Minibinder design against a Eubacteriales DNA-binding protein

The target is a DNA-binding protein from Eubacteriales, or possibly one domain of it.

Target sequence: MLSPLEIPLPVVQKLDELSELIKRHPQYIPVPELSRFLGVNPDGLRASMEHGQCPFGFPWQKSPNGYRSFKVPTVPFYLWYTQGGPFKWQAGKEKEDQL

The binder is a helical minibinder of 94 residues, starting from: SEELEVIYVISSFLEELGDEFNKFSDELMEQGFSEKDSEFAQKLFEKSLKKIKKELKKLGLSAKKLKEYIEKHREKIKNEIFGSIYKEVKKFAQ

A model of the two together, with the target as the first chain:
Amino acid sequence: MLSPLEIPLPVVQKLDELSELIKRHPQYIPVPELSRFLGVNPDGLRASMEHGQCPFGFPWQKSPNGYRSFKVPTVPFYLWYTQGGPFKWQAGKEKEDQL
Amino acid sequence: SEELEVIYVISSFLEELGDEFNKFSDELMEQGFSEKDSEFAQKLFEKSLKKIKKELKKLGLSAKKLKEYIEKHREKIKNEIFGSIYKEVKKFAQ
Repeated sequence: MLSPLEIPLPVVQKLDELSELIKRHPQYIPVPELSRFLGVNPDGLRASMEHGQCPFGFPWQKSPNGYRSFKVPTVPFYLWYTQGGPFKWQAGKEKEDQL
Repeated sequence: SEELEVIYVISSFLEELGDEFNKFSDELMEQGFSEKDSEFAQKLFEKSLKKIKKELKKLGLSAKKLKEYIEKHREKIKNEIFGSIYKEVKKFAQ
């Protein structure tokens, strides 16, 4: 019988990575670092926020004509990520089986 | 993948430049430049970002070497971008 006390190493490593990301960025997570964590292209992540397709981040502009940036609030992202958000997000974008 | 690693390196540097532009924009306003002058500067900055993104990709460097390149040239790139924008904004504001 497999021991119920052991969590697979890749899961532990990913949760450790998440914890370190949150510690480094207690308020907002920079898009490049978040993209690395999620394994996605940062341009795609920014586009999803710009078009309202991202459940955890939004475009932000300091003034009507200032430089546009993208904000991902850390606590909402953490809650989204740990409470099944990735499954819901992928399901909403069209489920992909093996290709 | 190595391609994604290069993209992450470039993306990080572009975000750094964006933060620097916000400081630059605040400094323009403190010097008495108008909101219209800042809009002009922002448009020039966006063009500079597209240009530097293409130039960094064209180097064809690995992610490790690209980080080293950026570290070596960081201040030169910033000075060229913001120096050029400042000159154009001064002309625009006349």

The site on the target has a helical part (V31, P32, S35, R36, P42, D43, R46) and loop stretches (G39 to N41; Q61, K62 and P64 to R68). None of these binders has been made or assayed, and all structures and outcomes are computed.

Each step mutates the working design, the best binder so far, and is compared with it.

The first step is D26→E/L49→V, in helices 1 and 2. The starting binder has no reliable placement on the target, so neither residue has assignable contacts. With these mutations, it is predicted to bind about as tightly as before. Its placement stays uncertain, and neither is kept.

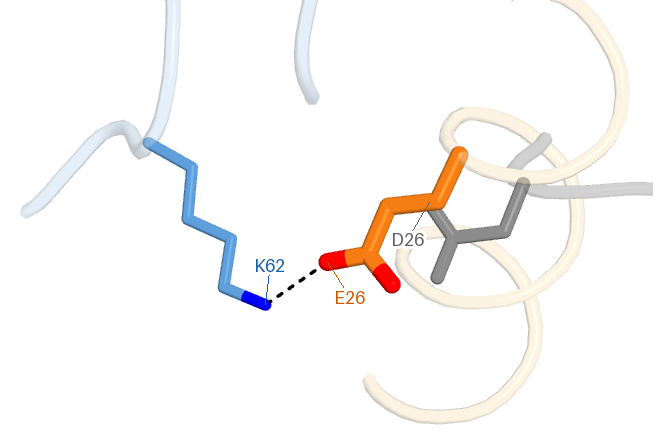
D26→E near target K62, with the old side chain gray, the new one orange and target residues blue. The close-ups each come from a single predicted structure, whose polar contacts are dashed; only those that persist from model to model count as bonds in the text.

Y8→E/S11→G/E39→D alters the same helices, again with no known contacts. If we introduce it, the prediction is looser binding. The variant also lacks a dependable placement; losing an aromatic ring or putting glycine in a helix could be responsible. The starting design stays.

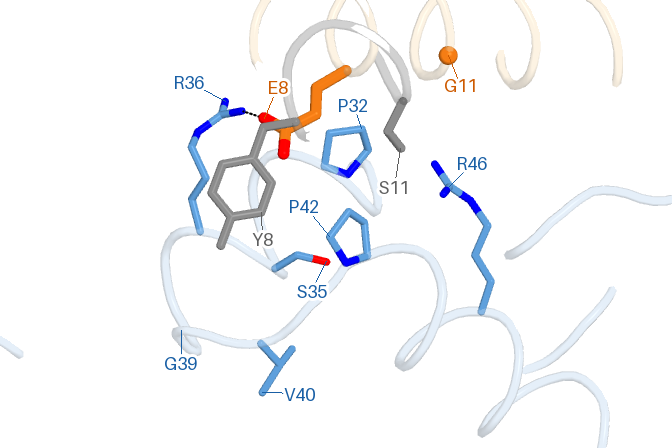
Y8→E/S11→G, with target P32, S35, R36, P42 and R46.

S38→L/E46→D changes two helix 2 residues whose partners are likewise undefined. In this mutant, predicted binding is enhanced, and it becomes the working design. The binder now has a defined position, with L38 against target N65 and D46 making no consistent contact. Leucine plausibly gives the loop more surface to rest on, though the two mutations are not tested separately.

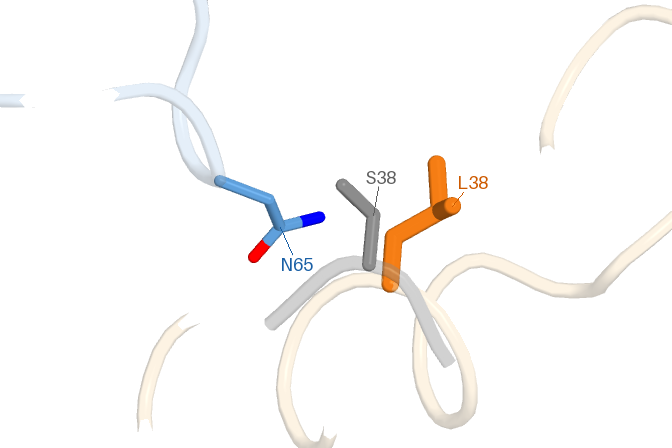
S38→L beside target N65.

Next is E5→D/L14→M/E35→L. In helix 1, E5 forms a salt bridge with target R36 and L14 grazes target Y67; in helix 2, E35 brushes target N65. The computed effect is much weaker binding, and the set is dropped. The binder loses its defined position. Aspartate may be too short to hold the salt bridge, but the other mutations could contribute.

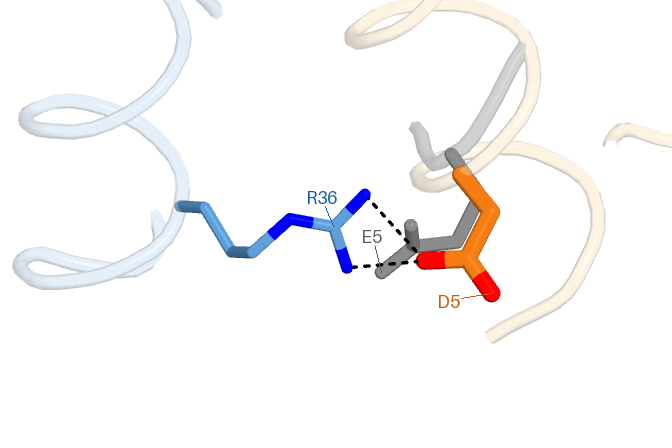
E5→D beside target R36.

E39→S acts alone on a helix 2 residue at the fringe of target N65. Introduced into this binder, it is a predicted improvement for binding and is kept. Serine touches N65 just as lightly, so the contacts do not explain the gain. Removing a negative charge near the loop may help; the earlier aspartate retained that charge.

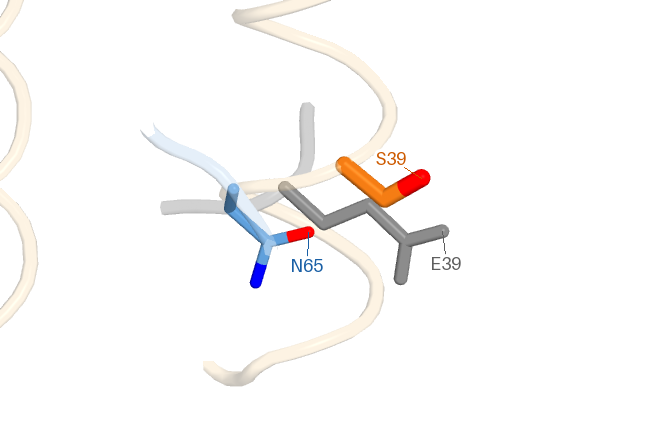
E39→S beside target N65.

G18→D/E35→D replaces a helix 1 glycine that skims target Y67 and the glutamate that brushes target N65. The modelled interaction with this variant suffers badly, and it is set aside. No trustworthy placement remains. One possibility is that position 18 has little room for a charged side chain beside the tyrosine ring.

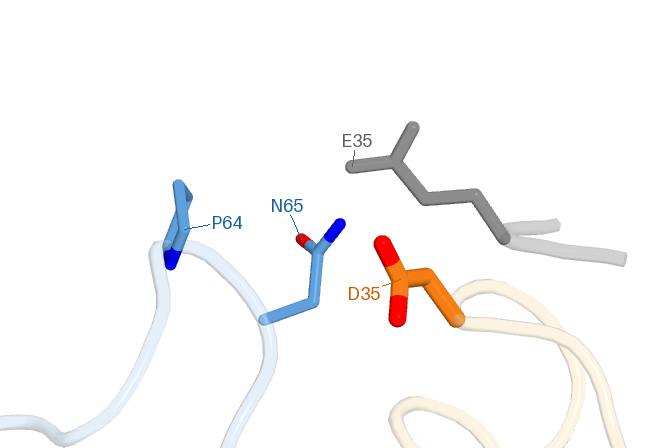
E35→D, with target P64 and N65.

E35→R/F45→R puts two arginines in helix 2, where E35 lies at the edge of target N65 and F45 rests against target Y67. With them, the binder is predicted to bind far less tightly, and neither is kept. Its position again becomes uncertain. Swapping an aromatic partner of Y67 for a charged chain is a likely cost, though not an isolated one.

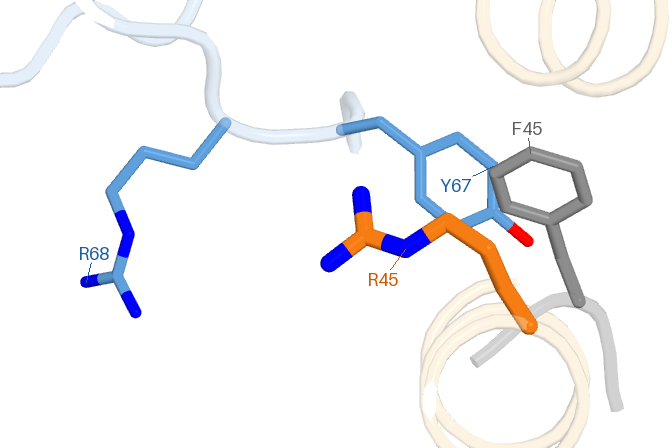
F45→R, with target Y67 and R68.

I7→A/E15→D shortens two helix 1 side chains. I7 lies against target P42, while E15 contacts target P32 and forms a salt bridge with target R46. If we introduce the pair, we see tighter computed binding, and both carry forward. A7 still meets P42. D15 gives up P32, keeps the salt bridge and adds a hydrogen bond to target Y67, while binder L4 gains contact with target N41. The shorter side chains may let the helix seat more closely.

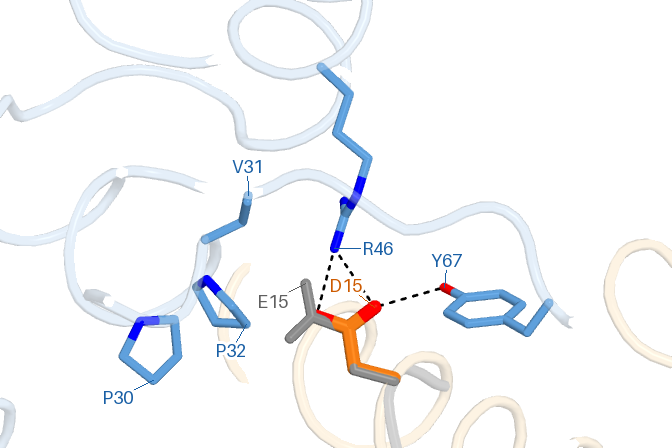
E15→D, with target P30, V31, P32, R46 and Y67.

In E5→I/S39→T/Q42→H, the outgoing E5 pairs with target R36 and S39 grazes target N65. Q42, in helix 2, leans on N65 and hydrogen-bonds to the backbone of target G66. Predicted binding of this mutant is greatly diminished, and the working design stands. The variant cannot be placed reliably. Isoleucine cannot form a salt bridge, and histidine may not reproduce glutamine's hydrogen-bond geometry.

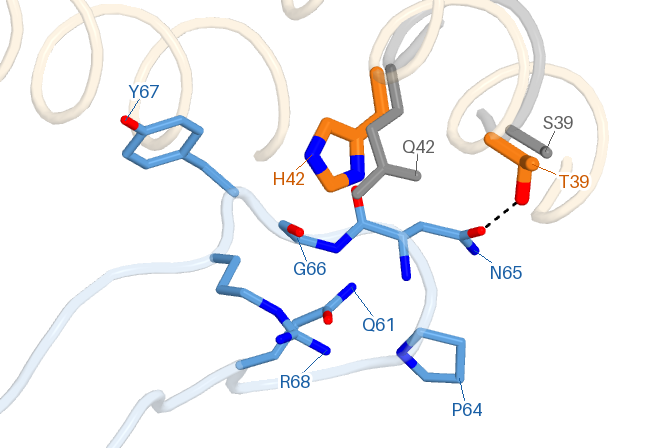
Q42→H and S39→T, with target Q61 and P64 to R68.

L4→T/D15→F/L38→Y changes the leucines lying against target N41 and N65, and the aspartate linking target R46 and Y67. The expected effect is that binding gets much weaker, so the set is discarded. No clear bound arrangement emerges. Phenylalanine can make neither of the aspartate's polar bonds, a plausible cause, although either leucine may also matter.

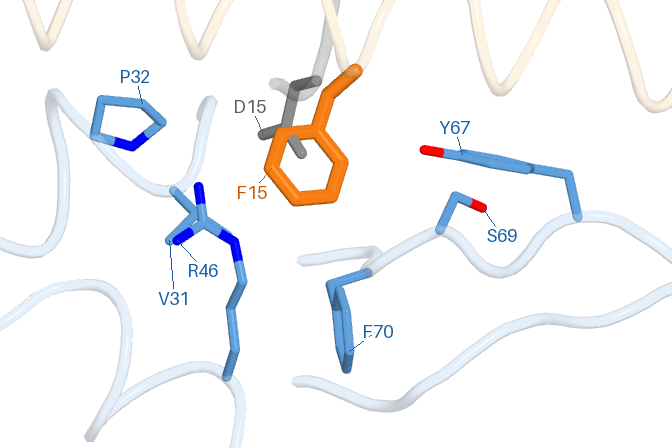
D15→F, with target V31, P32, R46, Y67, S69 and F70.

E35→L/F45→I/K53→H runs along helix 2. E35 by now hydrogen-bonds to target N65, F45 sits against target Y67, and K53 forms a salt bridge with target D43. The combination is a large setback for predicted binding and is not kept. L35 and H53 only skim their partners, I45 has no lasting contact, and binder D15 loses its hydrogen bond to Y67. These losses probably add up.

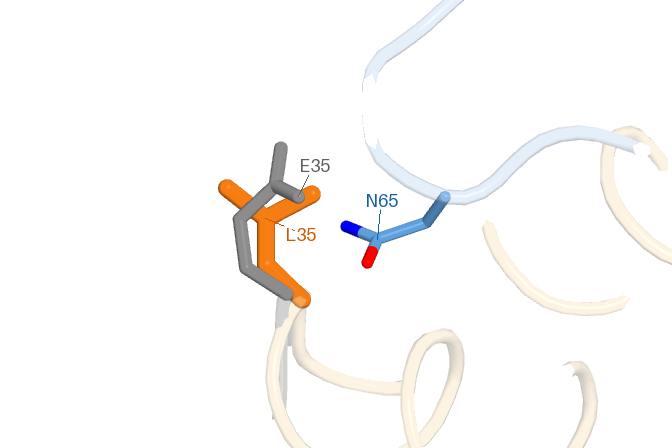
E35→L beside target N65.

With F21→K/S25→T/L49→W, the affected contacts are F21 against target G66 and S25 lightly on target N65, both from helix 1, and L49 against target Y67. The modelled interaction suffers, and the variant is dropped. K21 hydrogen-bonds to the N65 backbone and meets Y67, and T25 and W49 keep their predecessors' contacts, but binder Q42 no longer rests on N65. The new side chains may shift the loop's fit at a cost greater than the added bond repays.

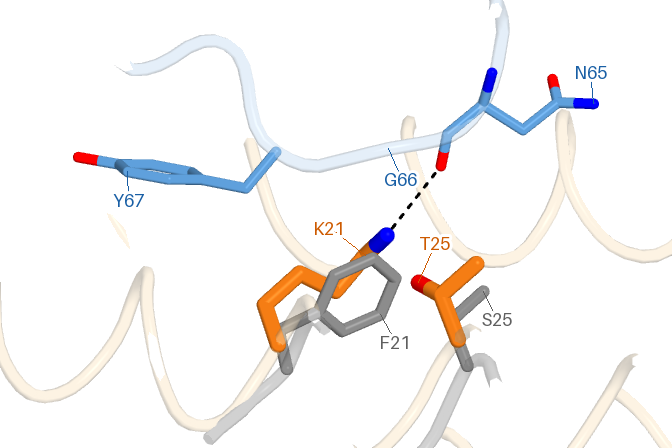
F21→K/S25→T, with target N65, G66 and Y67.

S12→E/N22→D/M29→K lies within helix 1. S12 contacts target P32, N22 hydrogen-bonds to the backbone of target Y67, and M29 has no regular partner on the target. With these mutations, the binder is predicted to bind more tightly, and all are kept. E12 stays on P32, K29 remains unengaged, and D22 retains the hydrogen bond while also pressing against Y67. A carboxylate may accept that backbone bond better, but the credit cannot be divided.

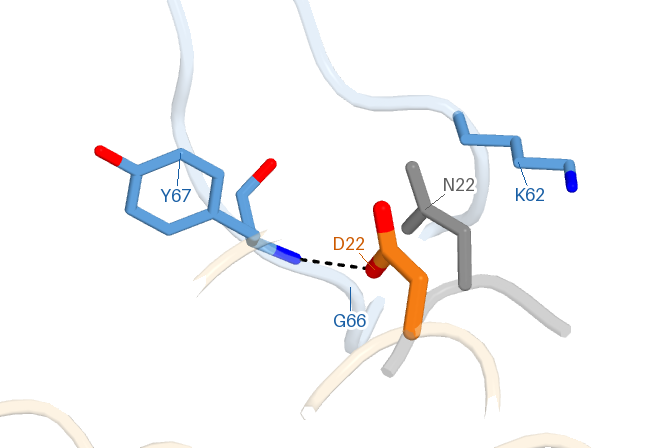
N22→D, with target K62, G66 and Y67.

F45→L/N79→K changes the ring against target Y67 and a helix 3 residue with no stable target contact. If we introduce it, computed binding holds about steady, and the working design is unchanged. L45 only grazes Y67, and K79 engages nothing on the target. The ring therefore seems dispensable here, suggesting that its loss alone does not explain the earlier setbacks involving position 45.

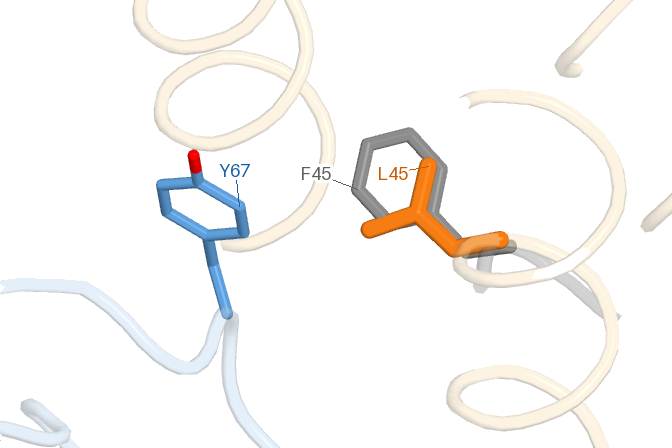
F45→L beside target Y67.

In L14→Q/F21→L/E35→K, the old L14 brushes target Y67, F21 lies on target G66, and E35 has side-chain and backbone hydrogen bonds with target N65. This mutant's predicted binding is enhanced, and it becomes the working design. Q14 hydrogen-bonds to Y67 and L21 settles against it, while binder L49 loses its Y67 contact and K35 only skims N65. A better fit around the tyrosine apparently outweighs the lost bonds.

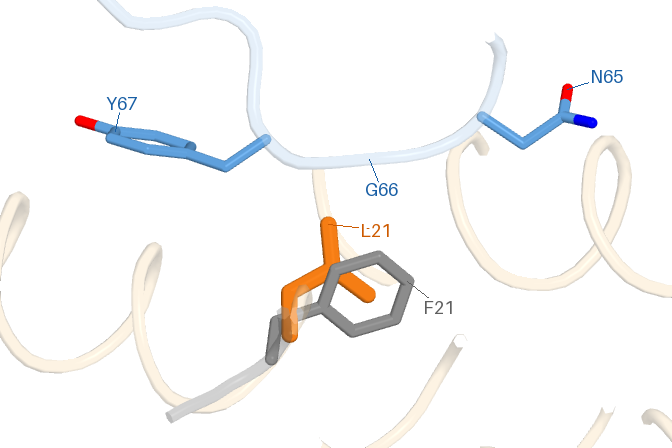
F21→L, with target N65, G66 and Y67.

E5→Y/D22→Q removes two negative charges. E5 pairs with target R36, and D22 now lies against target K62 while bonding to the target's Y67 backbone. The predicted effect is far weaker binding, and neither is kept. The binder no longer has a reliable placement. Losing acidic groups beside two basic target residues is a reasonable explanation.

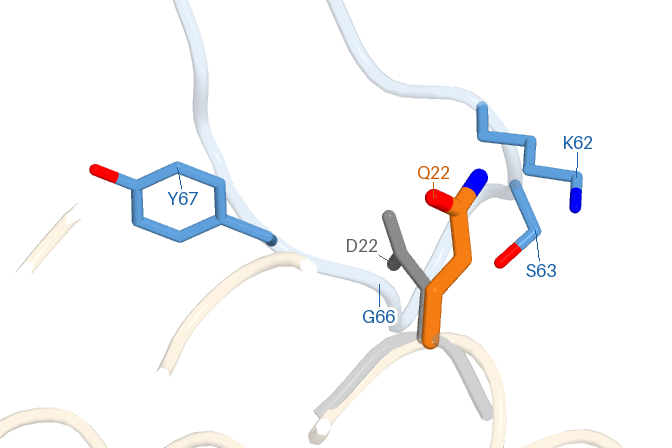
D22→Q laid onto the working design's pose, with target K62, S63, G66 and Y67.

The best design overall carries I7→A/S12→E/L14→Q/E15→D/F21→L/N22→D/M29→K/E35→K/S38→L/E39→S/E46→D. It is predicted to bind far better than the start, and its interface is modelled with confidence.

Final sequence: SEELEVAYVISEFQDELGDELDKFSDELKEQGFSKKDLSFAQKLFDKSLKKIKKELKKLGLSAKKLKEYIEKHREKIKNEIFGSIYKEVKKFAQ

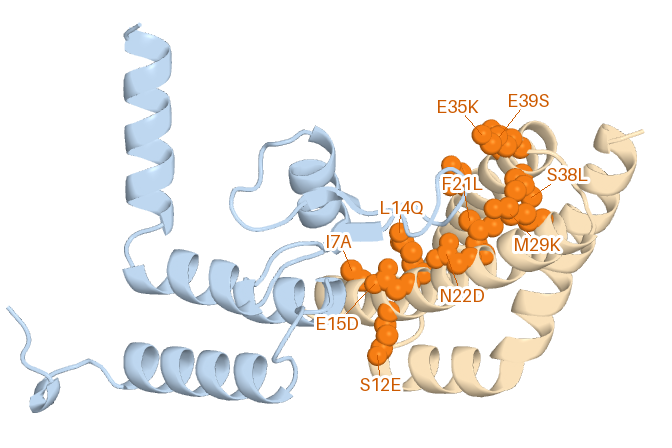
The final complex, with the target pale blue, the binder pale orange and side chains that differ from the start as orange spheres.

The predictions favor a binder that surrounds target Y67 with both polar and nonpolar groups. Binder Q14 and D15 hydrogen-bond to it, D22 holds its backbone, and L21 and F45 supply hydrophobic contact, with leucine apparently tolerated at 45. Along the same loop, they favor binder L38 and Q42 against target N65, the glutamine also bonding to the target's G66 backbone, and a small, neutral serine at 39, the only gain traced to a single mutation.

On the helical part of the site, they favor complementary charges: binder E5 with target R36, binder D15 with target R46, and binder K53 with target D43, although that lysine also sits near the like charge of R46. Binder L4, A7, Y8, S11 and E12 cover the surface formed by target P32, S35, R36, N41 and P42, with Y8 and S11 adding hydrogen bonds.

The predictions disfavor sets that replace binder E5, disrupt the other salt bridges, remove Y8 and S11, replace Q42 or D22, or put charge at positions 18, 21 or 45. Each of these cautions comes from combined mutations, so none is established for one position alone.